# Fitting a minibinder to a mixed surface on LptB

A protein surface that mixes exposed hydrocarbon with charge makes competing demands. A partner must cover the nonpolar parts while compensating any polar group it strips of water. The site studied here, on the ATP-binding protein LptB from Bacillota, posed that problem: phenylalanine and leucines lay among acids, arginines and histidines, spread over helices and loops.

Target sequence: MSIIEIEGLNHFFGGLKAIDNFNLTVAAGKVHGVIGPNGAGKTTLFNLITGAFKPNNGKIYYRGVNIAGRKAHQIARMGMARTFQNLRLFGDLTVAENIQVGRLHHHQSRKKEQNPFGHDEKAVLQNLLNIAGLSSRAGKKASSLPYGLQRKLEIARAVATEPEVLLLDEPAAGMNPIEVLNLVDLIRDIKNQFGLTIILIEHQMKLVDALCDYITVMNFGGVIAQGNPQAVKQDPLVIKAYLGLGEVG

Starting minibinder, 63 residues: ESEDDLGEPVATIYDADDVEINIFESEGEYIPTDLDGTLDKSELRDYLREVIREVIEKQEAEQ

Modelled complex:
């Protein structure tokens, strides 16, 4: 069952066609990777899905509702959350307080009995701190955390909004290999515990290989390949698109 | 001062009365849509702490 369907999406920045007749289907409860060279349109796609930009034309269906051109806060209220390539934490708030900002939400699509987050705000906060490995640092300023932990906090705050779809924009950027493995564990844990659908932008194949059920490869604002990670890695068009950039491993 | 001129908010939150507040950032200062004026980082911290406290108190009163 698909939770997101994109049909014929187009977007221009002046004369530059940044998204070109783009189509996508994302299955509910799966991890869908969007990969491609820098400049392929990946972040523009996320901005269109989340309402940061209004598309020139095309449809974006979320749970059967066309959200193309809706404002970001309206879309977030429908159960969509995202992180950004650059960290957007409130550095002067504590770790716990940053997660509590995520609890200031208005998403009520789940029944109480079936809500994987639970009903006790104190227990929800403690669970999210535990999953992110941040319980011992709950009272520390967010800005005092090492970068890798700040990224985990940002993801925990996004999850705190009780989303049905979580969009992750290059979550492993700037991480060493050990930090990437820890991030993979976090993403897997939150997906499984909360039953999330996850869409992620990445170019590091280690994270994509470990997490993604399906991959869509973008180039020049369009789709050049789709499939499971192994099929996509063997696709000649994917190999060609990455050969000149040295990004296929 | 238009919200359209401020780009995308850095956060969207809902207060204890379920009123939407968008928080914008411009030139190192923060602009919540429920206030007239700007906040520095420490003022934003105090503002957010108060919203959190009010929401929690209302939730506890409704139990």
């Amino acid at each position: 069952m698909s939770i997101i369907e994109i049909e014929g999406l187009n977007h221009f920045f002046g004369g530059l066609k940044a998204i070109d007749n783009f189509n996508l289907t994302v299955a509910a409860g799966k991890v869908h990777g969007v990969i491609g060279p820098n400049g392929a349109g990946k972040t523009t796609l996320f901005n269109l899905i989340t309402g940061a930009f209004k598309p020139n034309n095309g449809k974006i269906y979320y749970r059967g509702v066309n959200i193309a051109g809706r404002k970001a806060h309206q879309i977030a209220r429908m159960g969509m959350a995202r992180t950004f390539q650059n960290l957007r934490l409130f550095g002067d708030l504590t770790v716990a307080e940053n997660i509590q900002v995520g609890r200031l939400h208005h998403h009520q699509s789940r029944k109480k009995e079936q809500n994987p987050f639970g009903h006790d705000e104190k227990a929800v906060l403690q669970n999210l701190l535990n999953i992110a490995g941040l319980s011992s640092r709950a009272g520390k300023k967010a800005s005092s955390l090492p970068y890798g932990l700040q990224r985990k906090l940002e993801i925990a705050r996004a999850v705190a909004t009780e989303p049905e779809v979580l969009l992750l924009d290059e979550p492993a950027a700037g991480m060493n290999p050990i930090e990437v493995l820890n991030l993979v564990d976090l993403i897997r844990d939150i997906k499984n515990q909360f039953g999330l659908t996850i869409i992620l932008i990445e170019h590091q194949m280690k994270l994509v290989d470990a997490l993604c059920d399906y991959i869509t490869v973008m180039n020049f604002g369009g789709v050049i390949a789709q499939g499971n990670p192994q099929a996509v890695k063997q696709d000649p068009l994917v190999i060609k698109a990455y050969l000149g950039l040295g990004e296929v491993g | 001062e238009s919200e359209d001129d401020l780009g995308e908010p850095v956060a969207t939150i809902y207060d204890a009365d379920d009123v939407e507040i968008n928080i914008f950032e411009s030139e190192g200062e923060y602009i919540p849509t429920d206030l007239d004026g700007t906040l520095d980082k420490s003022e934003l911290r105090d503002y957010l702490r108060e919203v959190i406290r009010e929401v929690i108190e209302k939730q506890e009163a409704e139990q």

All structures and binding effects were computed rather than measured, and the predictions may be mistaken.

The starting binder presented two strands and a helix. Its first strand formed a backbone hydrogen bond with target L104, while its helix lay across target F90, L93, E97 and L104. A script chose the binder substitutions, and each design was compared with its parent, the best design up to that point.

## E8V, E20K, L48E and Q59V

This design ranked far worse than the starting binder. It had no dependable pose, leaving only the old contacts to interpret. Binder L48 had rested against target F90 and L93, where a carboxylate would probably be costly to bury. The other substitutions altered residues that had met target A52, H73 and E121, so the blame could not be assigned.

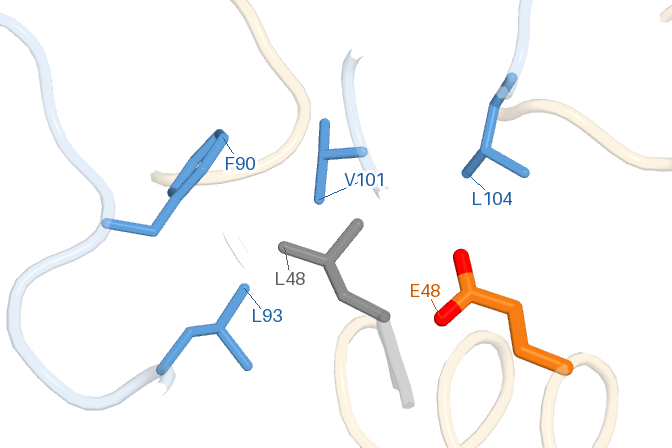
L48E laid onto the parent's pose near target F90, L93, V101 and L104, with the old side chain gray, the new one orange and target residues blue. These views use one predicted model apiece and draw its polar contacts as dashes; the text counts only contacts that most of the models share.

## E20L, L44Y, V51I and I52T

These substitutions brought a large predicted loss, and the complex could not be modelled reliably. In the parent's helix, L44 had touched target F90, V51 had touched L104, and I52 had spanned Q100 and L104. Threonine offered less hydrocarbon than isoleucine, and the larger residues at 44 and 51 may have fitted poorly. E20L also removed the group hydrogen-bonded to target H73.

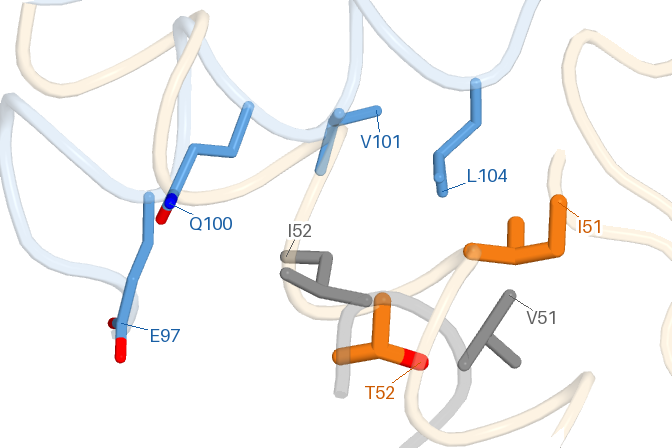
I52T and V51I laid onto the parent's pose beside target E97, Q100, V101 and L104.

## A11M, F24Y, R45E and D46E

With these four substitutions the design ranked far better and became the parent. On the first strand, M11 kept alanine's contact with target F90 using a longer nonpolar side chain. On the helix, E45 retained arginine's contacts with target D92 and L93, reached F90 and hydrogen-bonded to the backbone of G91. That fit may have outweighed the repulsion expected from the nearby acid, D92.

Binder Y24 and E46 made no persistent target contact. Elsewhere, binder E8 gained a hydrogen bond to the backbone of target A72, Y14 gained one to R77 and L48 reached V101, while E20 left H73.

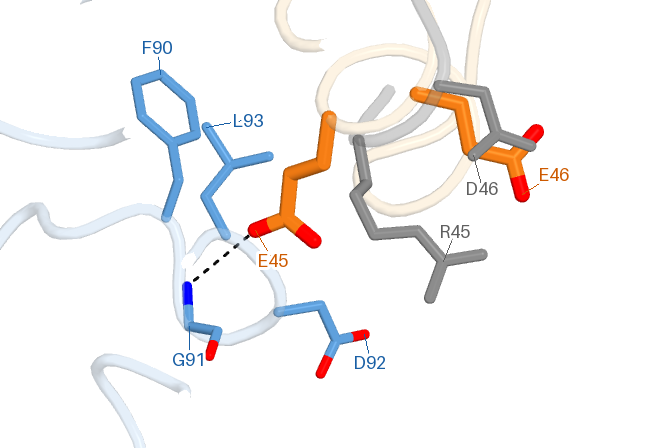
R45E and D46E shown with target F90, G91, D92 and L93.

## M11A and E45R

Reversing these two substitutions caused a large predicted loss. No credible pose remained once methionine's contact with target F90 and glutamate's bond to G91 were given up. Since Y24 and E46 were still present, they could not sustain the earlier gain alone. Position 11, position 45 or both evidently mattered.

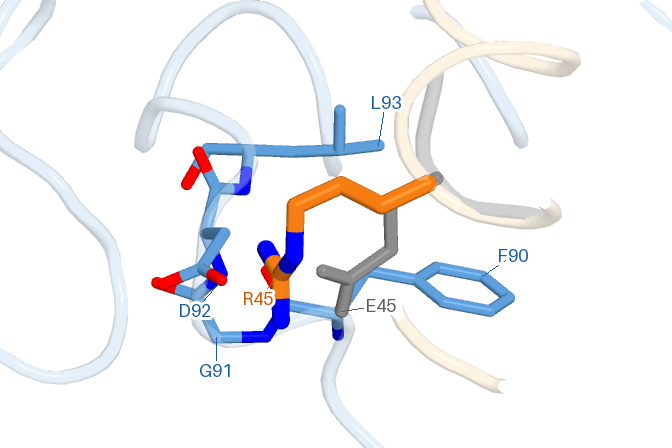
E45R laid onto the parent's pose at target F90, G91, D92 and L93.

## Y14F and Q59E

This pair ranked about level with the parent, which was retained. Without the hydroxyl, F14 lost the hydrogen bond to target R77, but it kept its backbone bonds to L104 and Q108 and its contacts with H105, H106 and H107. The hydroxyl therefore appeared dispensable. Binder E59 still touched target E121, now pairing like charges without an evident net penalty.

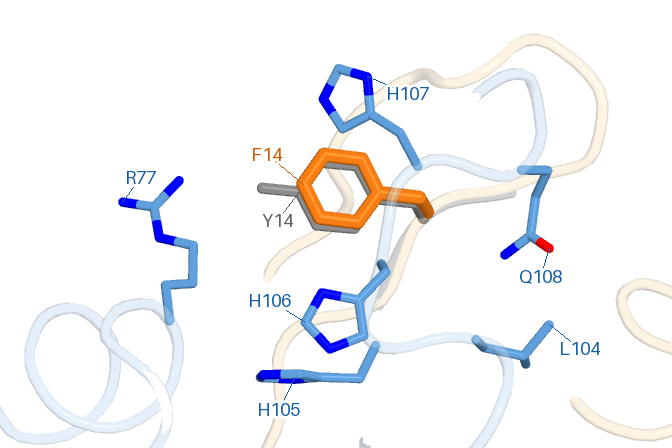
Y14F beside target R77 and the stretch from L104 to Q108.

## I13V, E45A, R49H and I56F

The design carrying these substitutions ranked far worse. Binder A45 touched only target L93, having lost F90, D92 and the bond to G91. H49 hydrogen-bonded to target E97 but lacked arginine's salt bridge, its contact with L93 and its bond to the D92 backbone. V13 still met target L104, and F56 settled against Q100 and R103. The added aromatic contact apparently could not offset a weakened hold on the loop around target D92.

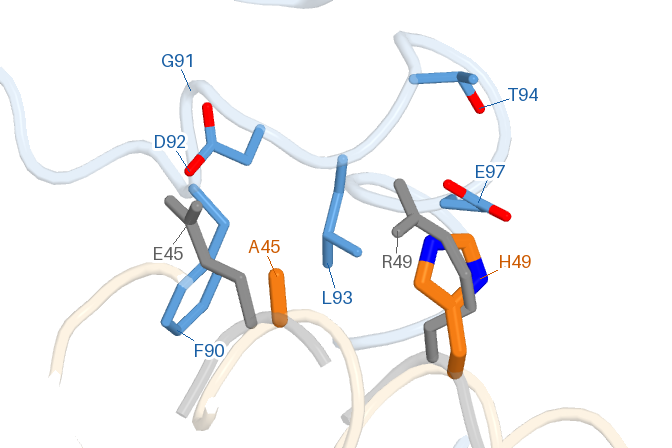
E45A and R49H with the target stretch from F90 to T94 and with E97.

## L44H and L48M

A large predicted loss followed these two helix substitutions. The more polar H44 gave up leucine's contact with target F90, whereas M48 still reached F90 and V101. The binder shifted: M11 moved from target F90 to R157, E45 left L93, and V10 and I23 found R88 and F90, respectively. The leucines may have helped hold the binder in register, although their separate roles were unresolved.

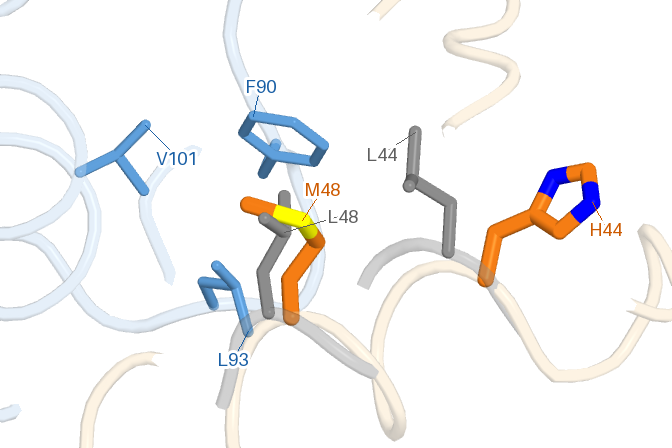
L48M and L44H near target F90, L93 and V101.

## Y14L and L48G

This combination ranked far below the parent, and its placement on the target was uncertain. Leucine replaced the ring that had lain along target H105 to H107. Glycine removed the side chain covering target F90 and V101 and may also have destabilized the binder's helix. Either change could have been responsible.

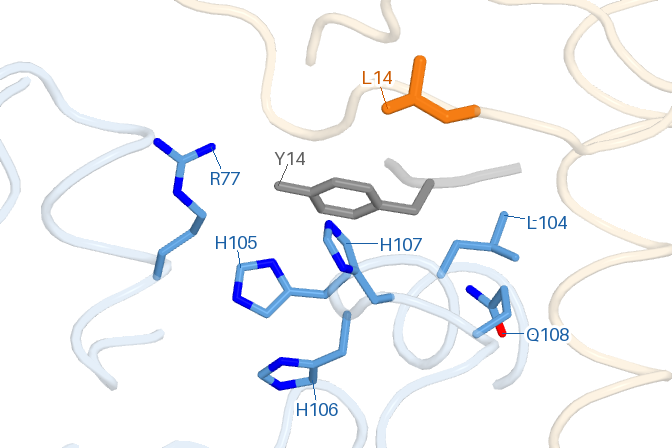
Y14L laid onto the parent's pose near target R77 and L104 to Q108.

## Y14N and L44K

Here the predicted loss was large, with no trustworthy pose. Asparagine offered little of tyrosine's flat surface to the target histidines, and lysine introduced a charge where leucine had touched target F90. Both non-aromatic replacements of Y14 had accompanied a helix substitution, so a need for the ring was plausible but unproven.

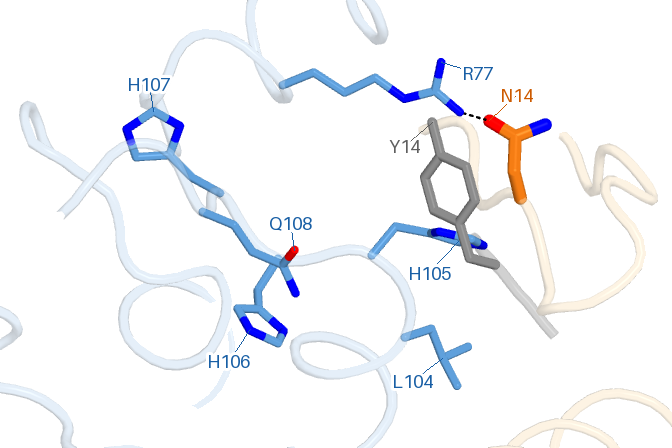
Y14N with target R77, L104, H105, H106, H107 and Q108.

## E8N, D15E, R49L and V51Q

Together these ranked far worse, and the binder found no well-defined position. Leucine could not reproduce R49's salt bridge to target E97 or its bond to the D92 backbone, while V51Q put an amide where valine had met target L104. This exchange of polar and nonpolar character probably suited neither location. Binder E8 had contacted target K71 and A72, and D15 had only grazed Q108.

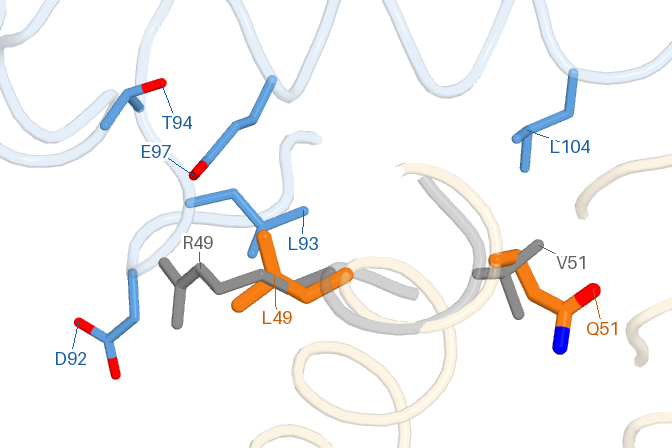
R49L and V51Q near target D92, L93, E97 and L104.

## E45K and L48V

The pair produced a large predicted loss and no reliable complex. Lysine might seem a natural partner for target D92, but it could not accept a backbone hydrogen bond as glutamate could at G91. Valine, shorter than leucine and less favorable in a helix, may also have fallen short of target F90 and V101.

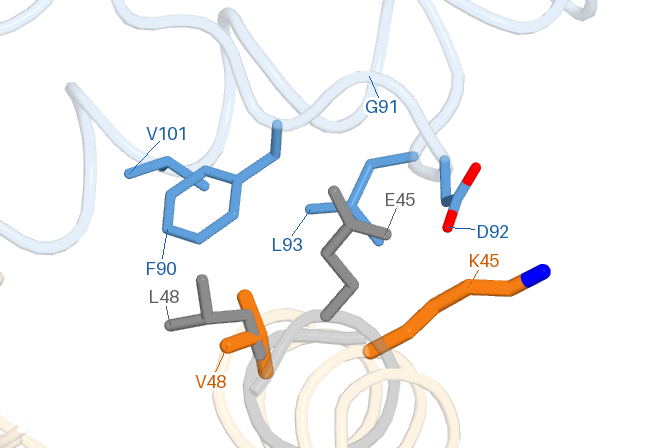
E45K and L48V beside target F90 to L93 and V101.

## E45Q and I52A

Again the design ranked far worse, without a convincing pose. Glutamine preserved glutamate's shape and removed the like charge beside target D92, though a neutral amide is generally a weaker hydrogen-bond acceptor. Alanine removed most of the side chain that had lain against target E97 and Q100. That truncation obscured whether position 45 needed its charge.

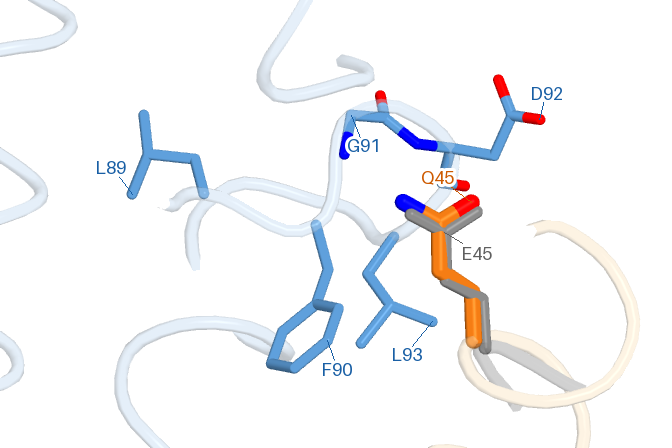
E45Q laid onto the parent's pose along target L89 to L93.

## I13M and I52S

These substitutions gave a large predicted loss and left the binding mode unresolved. Methionine replaced a branched, strand-favoring residue that had touched target L104, and serine withdrew hydrocarbon from target E97 and Q100. Threonine, alanine and serine at binder position 52 had all appeared in poorly ranked designs, suggesting a need for nonpolar bulk, though none was tested alone.

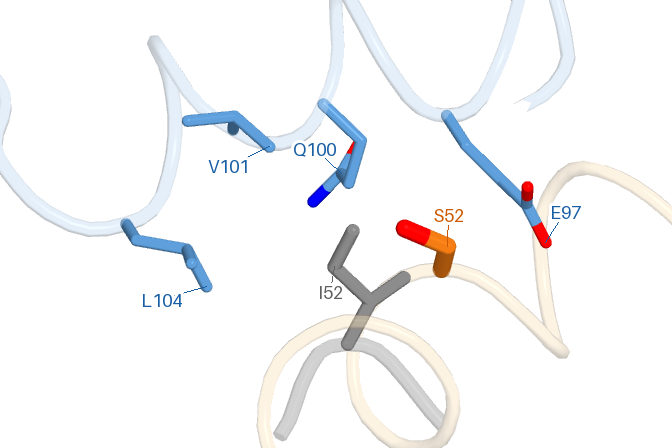
I52S beside target E97, Q100, V101 and L104.

## E3D and P9Y

This design made a predicted gain and became the parent. On the first strand, P9 had touched only target H73, whereas Y9 spread across A72, H73 and A76. D3, in a binder loop, merely brushed target K71, making the broad tyrosine ring the likelier contributor.

Binder E8 exchanged its bond to target A72 for a salt bridge with R88. T12 gained a backbone bond to target H105 and N22 reached H73, while Y14 lost its bond to R77.

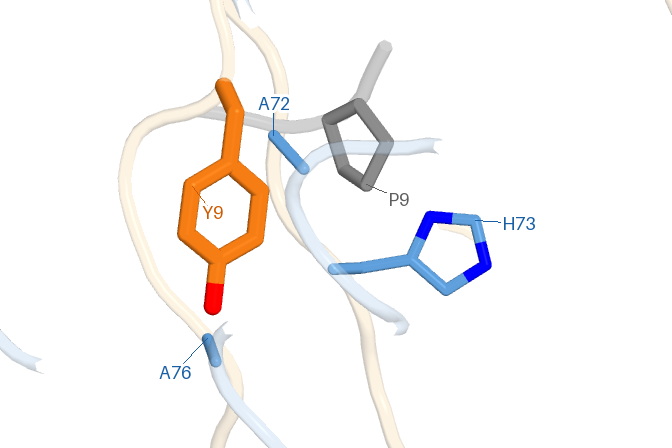
P9Y beside target A72, H73 and A76.

## Y9I and R49A

The two substitutions ranked worse than the new parent. Binder I9 touched only target H73, and A49 scarcely reached L93 and E97, forfeiting the salt bridge and the bond to the D92 backbone. Binder E8 also lost target R88, and N22 and Y24 lost H73. Both regions had been thinned, so the cost could not be divided between them.

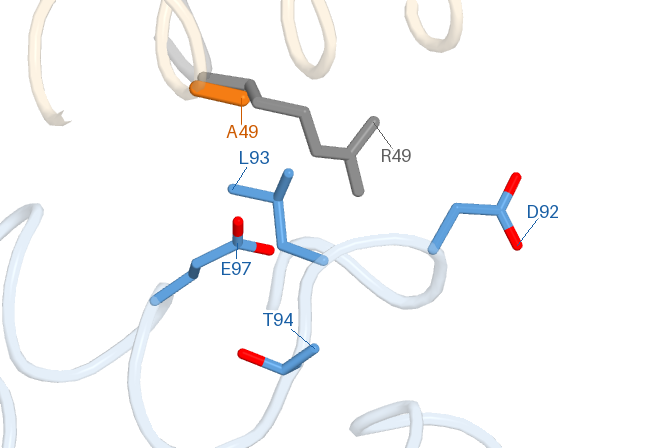
R49A near target D92, L93, T94 and E97.

## D18N and N22S

This second-strand pair left the ranking essentially unchanged, and the parent stood. Neither aspartate nor asparagine at position 18 held a lasting target contact. S22 touched target H73 more lightly than N22 had, suggesting that this contact contributed little.

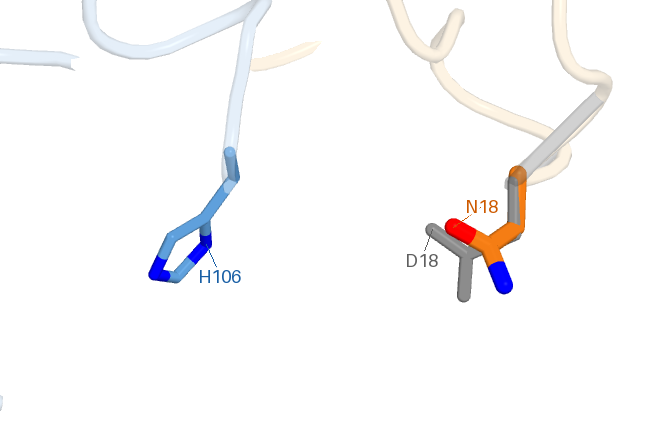
D18N shown with target H106.

## The final design and the preferences of the site

The best design combined A11M, F24Y, R45E and D46E with E3D and P9Y. It ranked far better than the start, and its interface was predicted with confidence.

Final sequence: ESDDDLGEYVMTIYDADDVEINIYESEGEYIPTDLDGTLDKSELEEYLREVIREVIEKQEAEQ

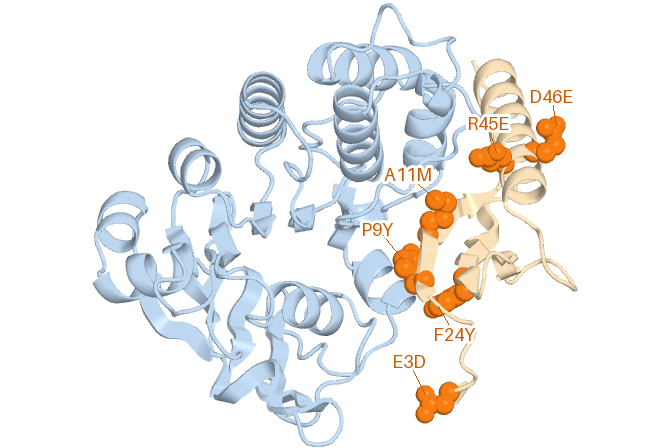
The final complex, with the target pale blue, the binder pale orange and side chains that differ from the start as orange spheres.

The predictions favored substantial nonpolar side chains over the target's exposed hydrocarbon: binder M11, L44 and L48 around target F90 and V101, and binder I13, V51, I52 and V55 around target L104. They also favored an aromatic ring at binder position 9, across target A72, H73 and A76, and either tyrosine or phenylalanine at 14, beside the target histidines.

Among polar groups, they favored binder E45 at the backbone of target G91, and binder R49 bridging target E97 and the D92 backbone. Binder E8 and E20 added modelled salt bridges to target R88 and R77, while positions 18, 22 and 59 appeared tolerant.

Because substitutions always came in groups, these preferences remained inferences. The changes the predictions argued against were shrinking binder residues 48 or 52, adding polarity at 44, 48 or 51, shortening R49, and making position 45 positive simply because an acid lay nearby.